Q: The target is a bacterial thioredoxin domain-containing protein, possibly just one domain of it, and the binder is an 86-residue minibinder.

Target: MQTQSTTHHAVASREEWLEARKALLAQEKAYTRERDRLTAERLALPWVRIDKDYMFDTPAGRRSLADLFDGRSQLIIYHFMLPPEWEAGCPGCSFLADHLGGTLAHLNHHDVTVTAVSRAPLDRIEAYRRRMGWHFPWASSHDSDFNRDFGVTFTAEDVTAGTAIYNYEPTSATGEMPGLSAFHKDEAGQIFHTYSTYGRGLEEVLGTYMILDRAPFGRNEESTMDWLRRHDEYEDAAPASCCGSASSQAAA

Starting binder: HRHDDDDDDDDEERRIRREIRRILKDILGILLRPAKKIQGSDDDTVQKFQFQFWWNFGDNDDDFDFEEALKMIKKILKSIIEKLRQ

Co-folded model of the target and the binder:
Amino acid sequence: MQTQSTTHHAVASREEWLEARKALLAQEKAYTRERDRLTAERLALPWVRIDKDYMFDTPAGRRSLADLFDGRSQLIIYHFMLPPEWEAGCPGCSFLADHLGGTLAHLNHHDVTVTAVSRAPLDRIEAYRRRMGWHFPWASSHDSDFNRDFGVTFTAEDVTAGTAIYNYEPTSATGEMPGLSAFHKDEAGQIFHTYSTYGRGLEEVLGTYMILDRAPFGRNEESTMDWLRRHDEYEDAAPASCCGSASSQAAA
Amino acid sequence: HRHDDDDDDDDEERRIRREIRRILKDILGILLRPAKKIQGSDDDTVQKFQFQFWWNFGDNDDDFDFEEALKMIKKILKSIIEKLRQ
Repeated sequence: MQTQSTTHHAVASREEWLEARKALLAQEKAYTRERDRLTAERLALPWVRIDKDYMFDTPAGRRSLADLFDGRSQLIIYHFMLPPEWEAGCPGCSFLADHLGGTLAHLNHHDVTVTAVSRAPLDRIEAYRRRMGWHFPWASSHDSDFNRDFGVTFTAEDVTAGTAIYNYEPTSATGEMPGLSAFHKDEAGQIFHTYSTYGRGLEEVLGTYMILDRAPFGRNEESTMDWLRRHDEYEDAAPASCCGSASSQAAA
Repeated sequence: HRHDDDDDDDDEERRIRREIRRILKDILGILLRPAKKIQGSDDDTVQKFQFQFWWNFGDNDDDFDFEEALKMIKKILKSIIEKLRQ
């Protein structure tokens, strides 16, 4: 039996596989220890007090940064690329956001609130939220300096002035950038910025990629994220209500 | 001491790679700016490439994938040309 599509991959006895798997396990344990060390270093970063009073539009009305904590002591903000001039959110940010909703109960139990923030007006955000079926909190920073102050929105003037810094390096691009920022609010109501990350620093939030890295063909991408669509845009994900069998439920 | 020539070649190669990397990042940054003039208000192509760009090329390390950067530039240019033909 010739398996031409699999002939380039080693096939071994169970015993040979187990030996190789255990050697890899030792390396995986070393990686876990290093990841734990980096987590400890991340948690040891100094904090920066936020004195500026940022305001956001939410479905519950206008809210301060303090209000976004929703009664919890920790806040994760996902900087979601959706400026006022776009009708739909960034496909890449949409991919990340697909991983947020299923975690909320667990994160809230750990005293962590997660919310997205975008510069689009709230009505645009809520329309897109309904399209995507998302239930995580999402606030509008329309008419706020928040996105620029946290390094995820840049103007041509910022670039010309040499003050556009994204992912801790100068950038020549303008517009929206993705990111994630963490905050703490203490019992006195003081707010601290504790951490921000960008680009590949968000990779471990993408559960899809974490699962693919364990699958037999890995990410199976020709170019990184070239396959990426908003979850409602994949053709092969269409419902089985194909052309000739659509039942009418409009009778009510 | 003649060995300095070999070390100089390696250092020059690293400098050249860093400079090409900077140029490619600048090209990508420029290409991703002016979508509104060329495209309608709902062009998803630029939005997707902006995210992919920052995801892949935000680091300035030796792992920079020049081939992937060139593929992305080509795809962006093809998209712009197709929009201009409409």

Where do they meet?

A: The binder's second helix lies against target Cys90 to Cys93 and loops around Pro178, Arg200 and Met225, flanked by its first and third helices. Every structure and binding verdict here is computed, not measured.

Q: If we swap binder Gln52 to Glu and Lys71 to Arg, does it hold the target any differently?

A: Not really; predicted binding is unchanged. Glu52 loses glutamine's hydrogen bonds to the backbone of target Thr224 and Met225, and Arg71 gives up only glancing contacts. The starting design remains the incumbent, the best so far.

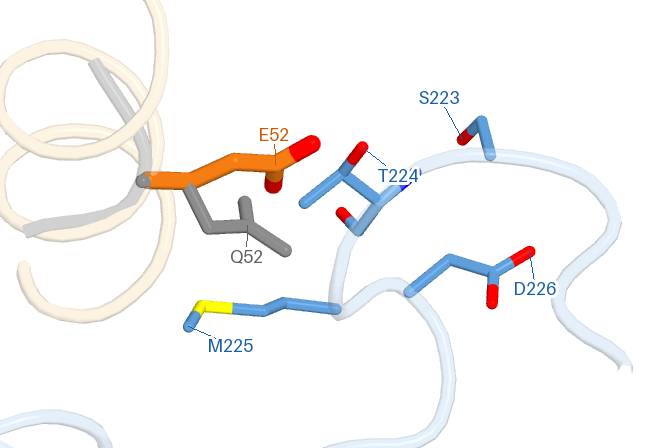
Binder Gln52 to Glu near target Thr224 and Met225, with the old side chain gray, the new orange and target residues blue. In every panel, a dashed line is a polar contact in that particular model; a bond that most other predictions lack is treated as absent in the text.

Q: Is the Lys25 to Asn, Lys75 to Val mutant a weaker or stronger partner?

A: Weaker, the prediction suggests, with no reliable placement. The lysines form salt bridges with target Glu169 and Asp226, respectively, which neutral replacements cannot make. Either loss could be responsible, and both lysines stay.

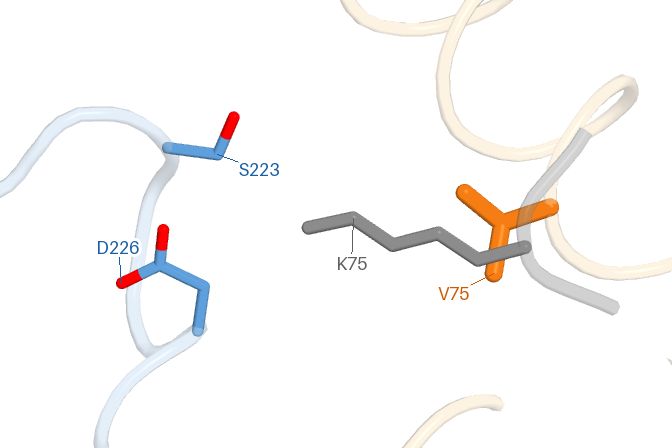
Binder Lys75 to Val near target Ser223 and Asp226.

Q: Can you tell me whether Asp44 to Gln improves or worsens binding?

A: Neither; it looks neutral in the model. This second-helix position trades a salt bridge with target Arg230 for contact with Pro91 and stops placing an acid near Glu233. These effects may cancel, and the incumbent stands.

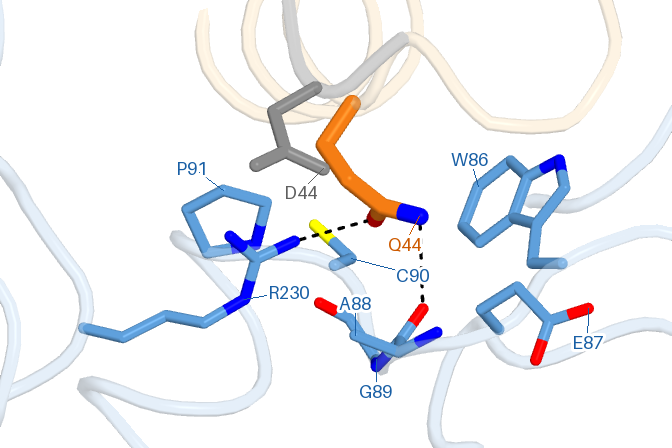
Binder Asp44 to Gln near target Pro91 and Arg230.

Q: If the binder carried Arg33 to Tyr and Asp59 to Gly, would binding get stronger?

A: Yes, it is predicted to, and this becomes the incumbent. Tyr33 loses arginine's hydrogen bond to target Ser172, and loop residue Gly59 only grazes the target. Elsewhere, binder Gln47 gains contact with target Pro91, and binder Trp54 bonds to the Glu176 backbone, so the benefit may be indirect.

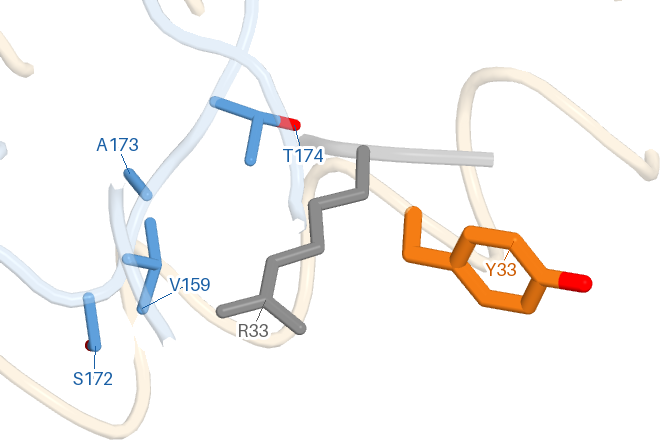
Binder Arg33 to Tyr near target Ser172 and Thr174.

Q: Do Asp42 to Glu and Asn60 to Arg impair binding?

A: No; predicted binding is left intact. In the loops, Glu42 adds a backbone hydrogen bond with target Glu87 but approaches its negative charge, while Arg60 sits near the positive Arg200. Neither is kept.

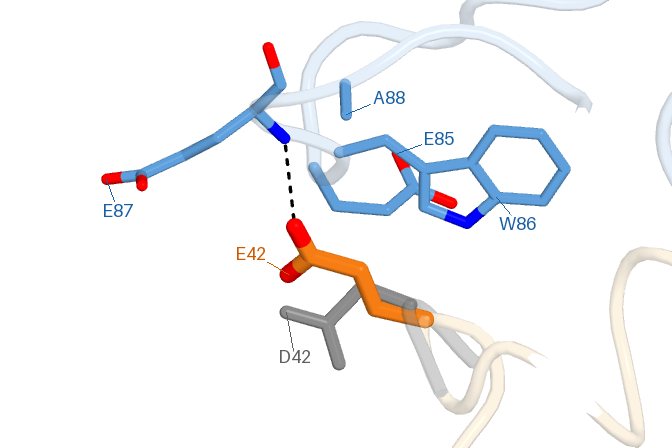
Binder Asp42 to Glu near target Trp86 and Glu87.

Q: With Leu32 to Gln and Phe51 to Glu, does the binder's hold change?

A: Yes, its predicted hold falls sharply, and its placement becomes uncertain. Leu32 only skims the target, whereas Phe51 nestles among target Cys90, Gly92, Cys93, Pro178 and Met225. A charge in that largely nonpolar pocket is the likelier culprit. The mutant is dropped.

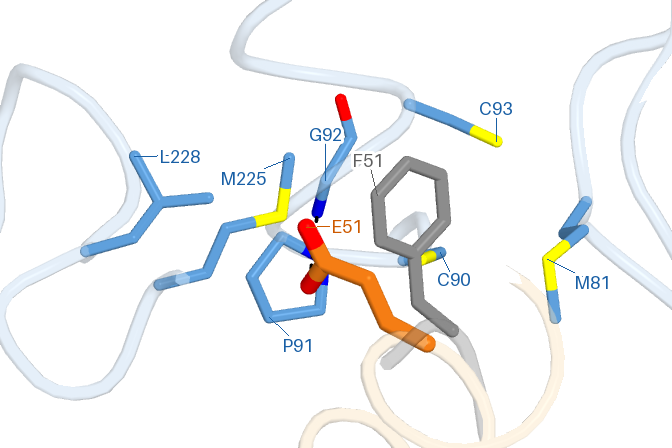
Binder Phe51 to Glu near target Cys90, Cys93 and Met225.

Q: Is the Leu32 to Val, Phe51 to Tyr mutant a weaker or stronger partner?

A: Apparently neither, by prediction. Tyr51 keeps the same pocket contacts, suggesting that either aromatic ring fits, and Val32 remains peripheral. The incumbent stands.

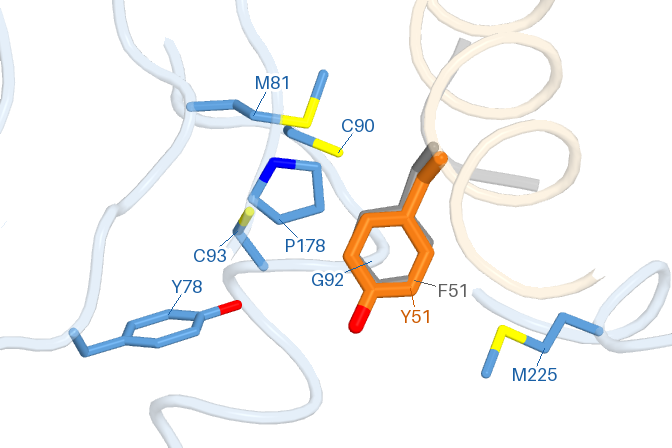
Binder Phe51 to Tyr near target Cys93, Pro178 and Met225.

Q: Do Trp55 to Tyr and Glu68 to Asp improve or worsen binding?

A: They improve predicted binding, and both are kept. Tyr55 occupies tryptophan's place against target Gly199, Arg200, Glu203, Leu206 and Met225, exchanging Leu202 for Thr224. On the third helix, Asp68 shifts a hydrogen bond from target Ser223 to Thr224. The smaller side chains may fit better, but their contributions cannot be separated.

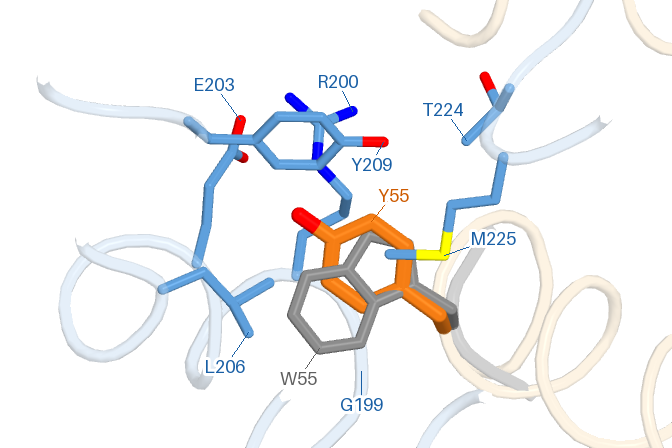
Binder Trp55 to Tyr near target Arg200, Glu203 and Leu206.

Q: Would Asp42 to Glu with Asp68 to Asn strengthen binding?

A: No, it is expected to weaken, so neither is kept. Glu42 again bonds to the target Glu87 backbone, and Asn68 preserves aspartate's contacts with Ser223 and Thr224. The contacts don't explain the decline, though Glu42's earlier tolerance casts suspicion on the lost charge at 68.

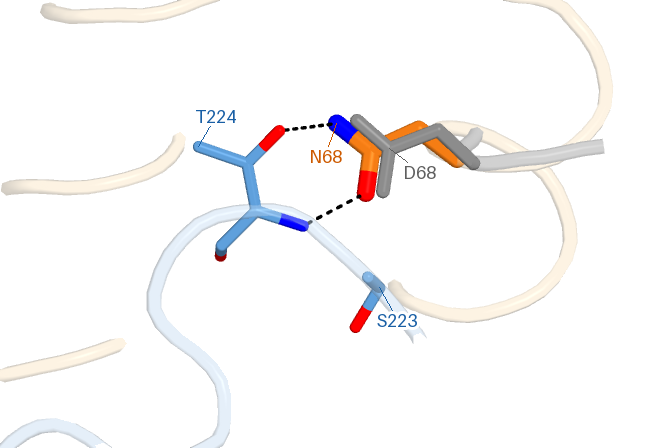
Binder Asp68 to Asn near target Ser223 and Thr224.

Q: Do Asp44 to Ser and Trp54 to Ala impair binding?

A: No, they improve it in the prediction, giving a new incumbent. Ser44 gives up the target Arg230 salt bridge and removes the acid near Glu233. Ala54 still meets target Tyr166 and Pro178 but loses Ala173, Glu176 and Met177. Binder Gln47 gains target Ala88 and Cys90 while binder Asp68 loses its contacts, so less bulk perhaps lets the second helix settle differently.

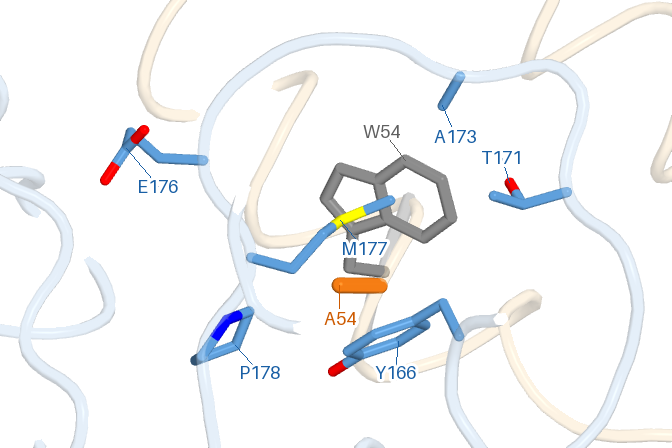
Binder Trp54 to Ala near target Tyr166, Met177 and Pro178.

Q: If we swap Tyr33 to Glu and Leu77 to Ile, does the binder hold on differently?

A: Not really; the computed hold is the same. Glu33 hydrogen-bonds to target Thr174, where tyrosine has no lasting contact, and position 77 stays off the interface. Neither is adopted.

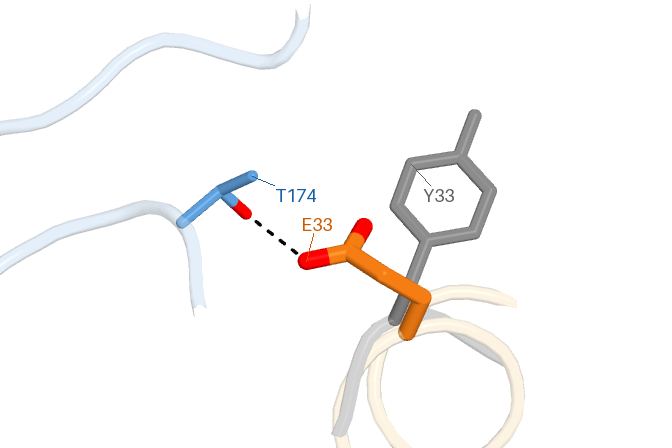
Binder Tyr33 to Glu near target Thr174.

Q: Is the Tyr33 to Glu, Tyr55 to Phe mutant weaker or stronger?

A: Neither, the model suggests. Glu33 again reaches target Thr174. Phe55 loses the hydrogen bond to Glu203 but keeps the ring contacts and adds Leu202, so the ring probably matters more than the hydroxyl. The incumbent stands.

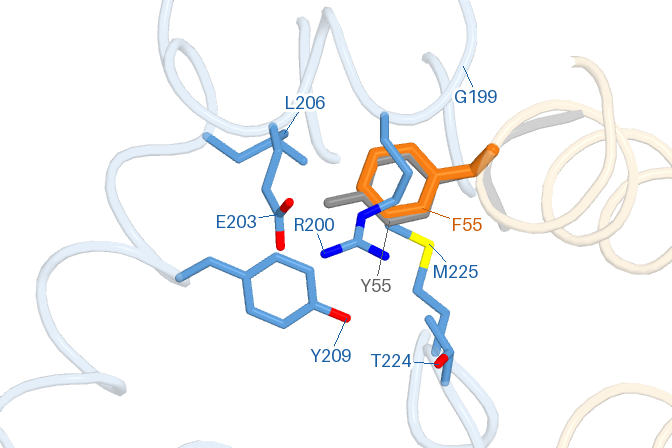
Binder Tyr55 to Phe near target Glu203, Leu206 and Tyr209.

Q: Do Ile30 to Leu and Asp68 to Glu improve or worsen binding?

A: Neither; they are predicted to be neutral. Leu30 sits closer against target Ser172, and the longer Glu68 restores hydrogen bonds to Ser223 and Thr224. The added contacts bring no evident gain, and neither is kept.

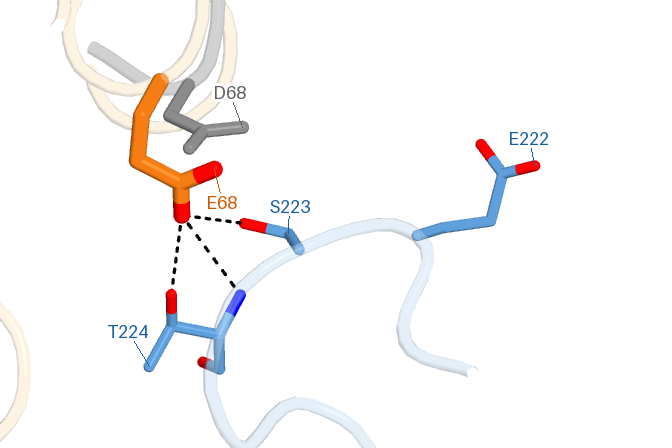
Binder Asp68 to Glu near target Ser223 and Thr224.

Q: Would Gln47 to Phe and Phe51 to Leu make binding stronger?

A: No, predicted binding weakens greatly, with no dependable arrangement. Phenylalanine cannot replace Gln47's hydrogen bonds to target Ala88 and Arg230, and leucine may fill the Cys90 pocket less well than a ring. Either could be costly, and both are discarded.

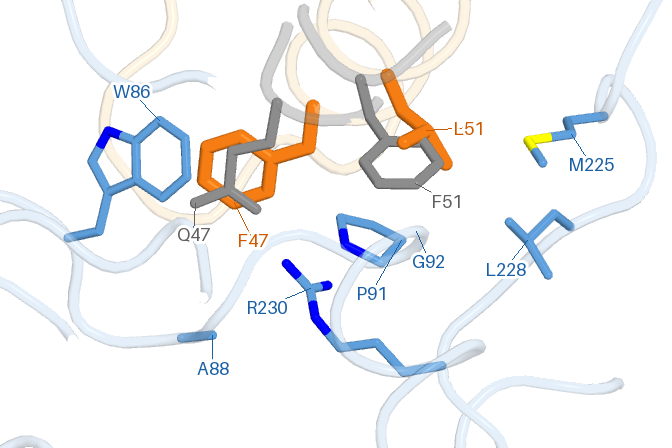
Binder Gln47 to Phe and Phe51 to Leu near target Trp86, Pro91, Met225 and Arg230.

Q: Do Gln50 to Lys and Asp68 to Val impair binding?

A: Yes, modelled binding is severely impaired, so the incumbent stands. Lys50 keeps glutamine's contact with target Met81 and its bonds to the Thr174 and Glu176 backbone, and Val68, like Asp68, makes no stable contact. Binder Asp26, Lys36 and Gln47 lose backbone hydrogen bonds, but the cause is unclear. Again, a decline accompanies losing the acid at 68.

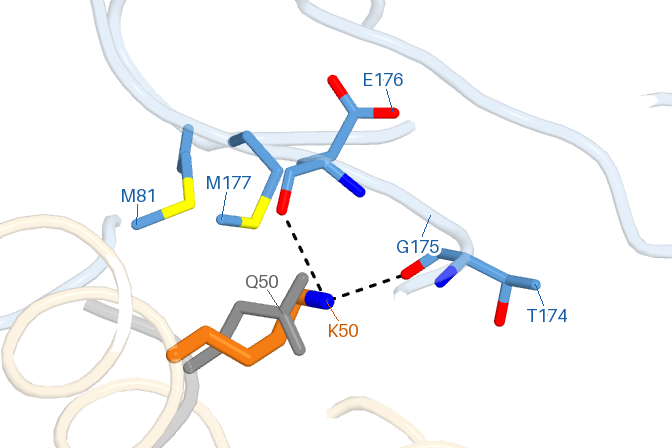
Binder Gln50 to Lys near target Met81, Thr174 and Glu176.

Q: If we swap Asp61 to Pro, does the binder hold on any differently?

A: Yes, it is predicted to hold on better and becomes the incumbent. Neither residue steadily touches the target, though binder Lys25 gains a hydrogen bond to the target Pro170 backbone. Proline may stiffen the loop before the third helix.

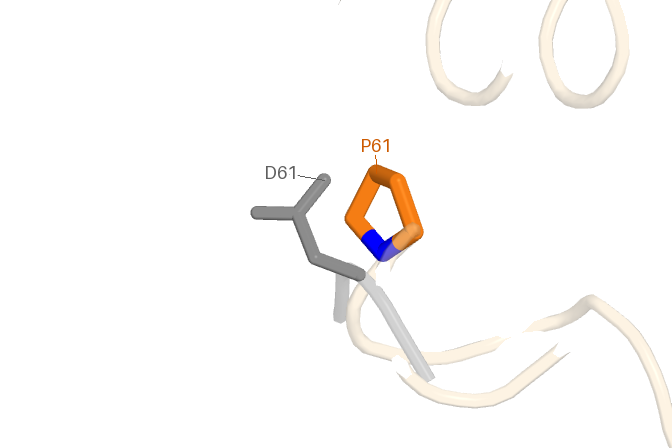
Binder Asp61 to Pro, with no target residue close enough to draw.

Q: Is the Gly29 to Asn, Lys36 to Arg mutant a weaker or stronger partner?

A: Much weaker, by prediction, and it is dropped. Asn29 presses against target Ser172 and Ala173, which glycine only brushes, and Arg36 adds a hydrogen bond to Thr174. However, binder Asp26, Gln50 and Gln52 lose hydrogen bonds, so extra bulk on the first helix may displace its neighbors.

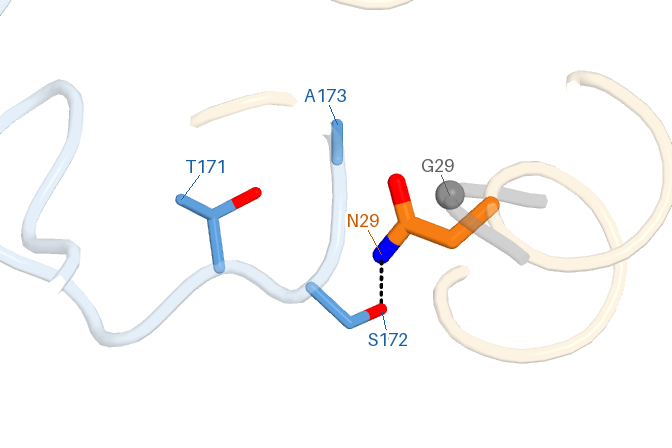
Binder Gly29 to Asn near target Ser172 and Ala173.

Q: Which design is best overall?

A: The incumbent carrying Tyr33, Ser44, Ala54, Tyr55, Gly59, Pro61 and Asp68. It has a confidently modelled interface and far better predicted binding than the start.

Its sequence: HRHDDDDDDDDEERRIRREIRRILKDILGILLYPAKKIQGSDDSTVQKFQFQFAYNFGGNPDDFDFEDALKMIKKILKSIIEKLRQ

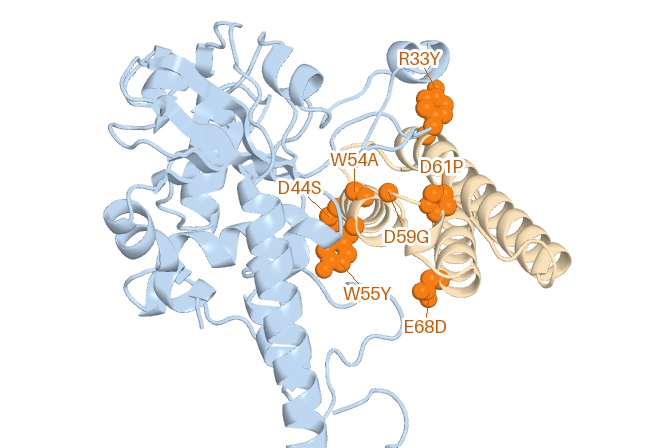
The final complex, with the target pale blue, the binder pale orange and substituted side chains as orange spheres.

Q: What does this target want from a binder?

A: The predictions favor a second helix with Phe or Tyr at 51, in the target's Cys90 pocket, and at 55, beside target Arg200 and Leu206. Binder Gln47 and Gln50 supply hydrogen bonds around these rings. Small residues at 44 and 54 do well together, and proline suits loop position 61.

Since most substitutions come in pairs, the cautions are tentative. The predictions favor keeping Lys25, Lys75 and an acid at 68, and avoiding Glu or Leu at 51, Phe at 47, Lys at 50 and added bulk at 29 and 36.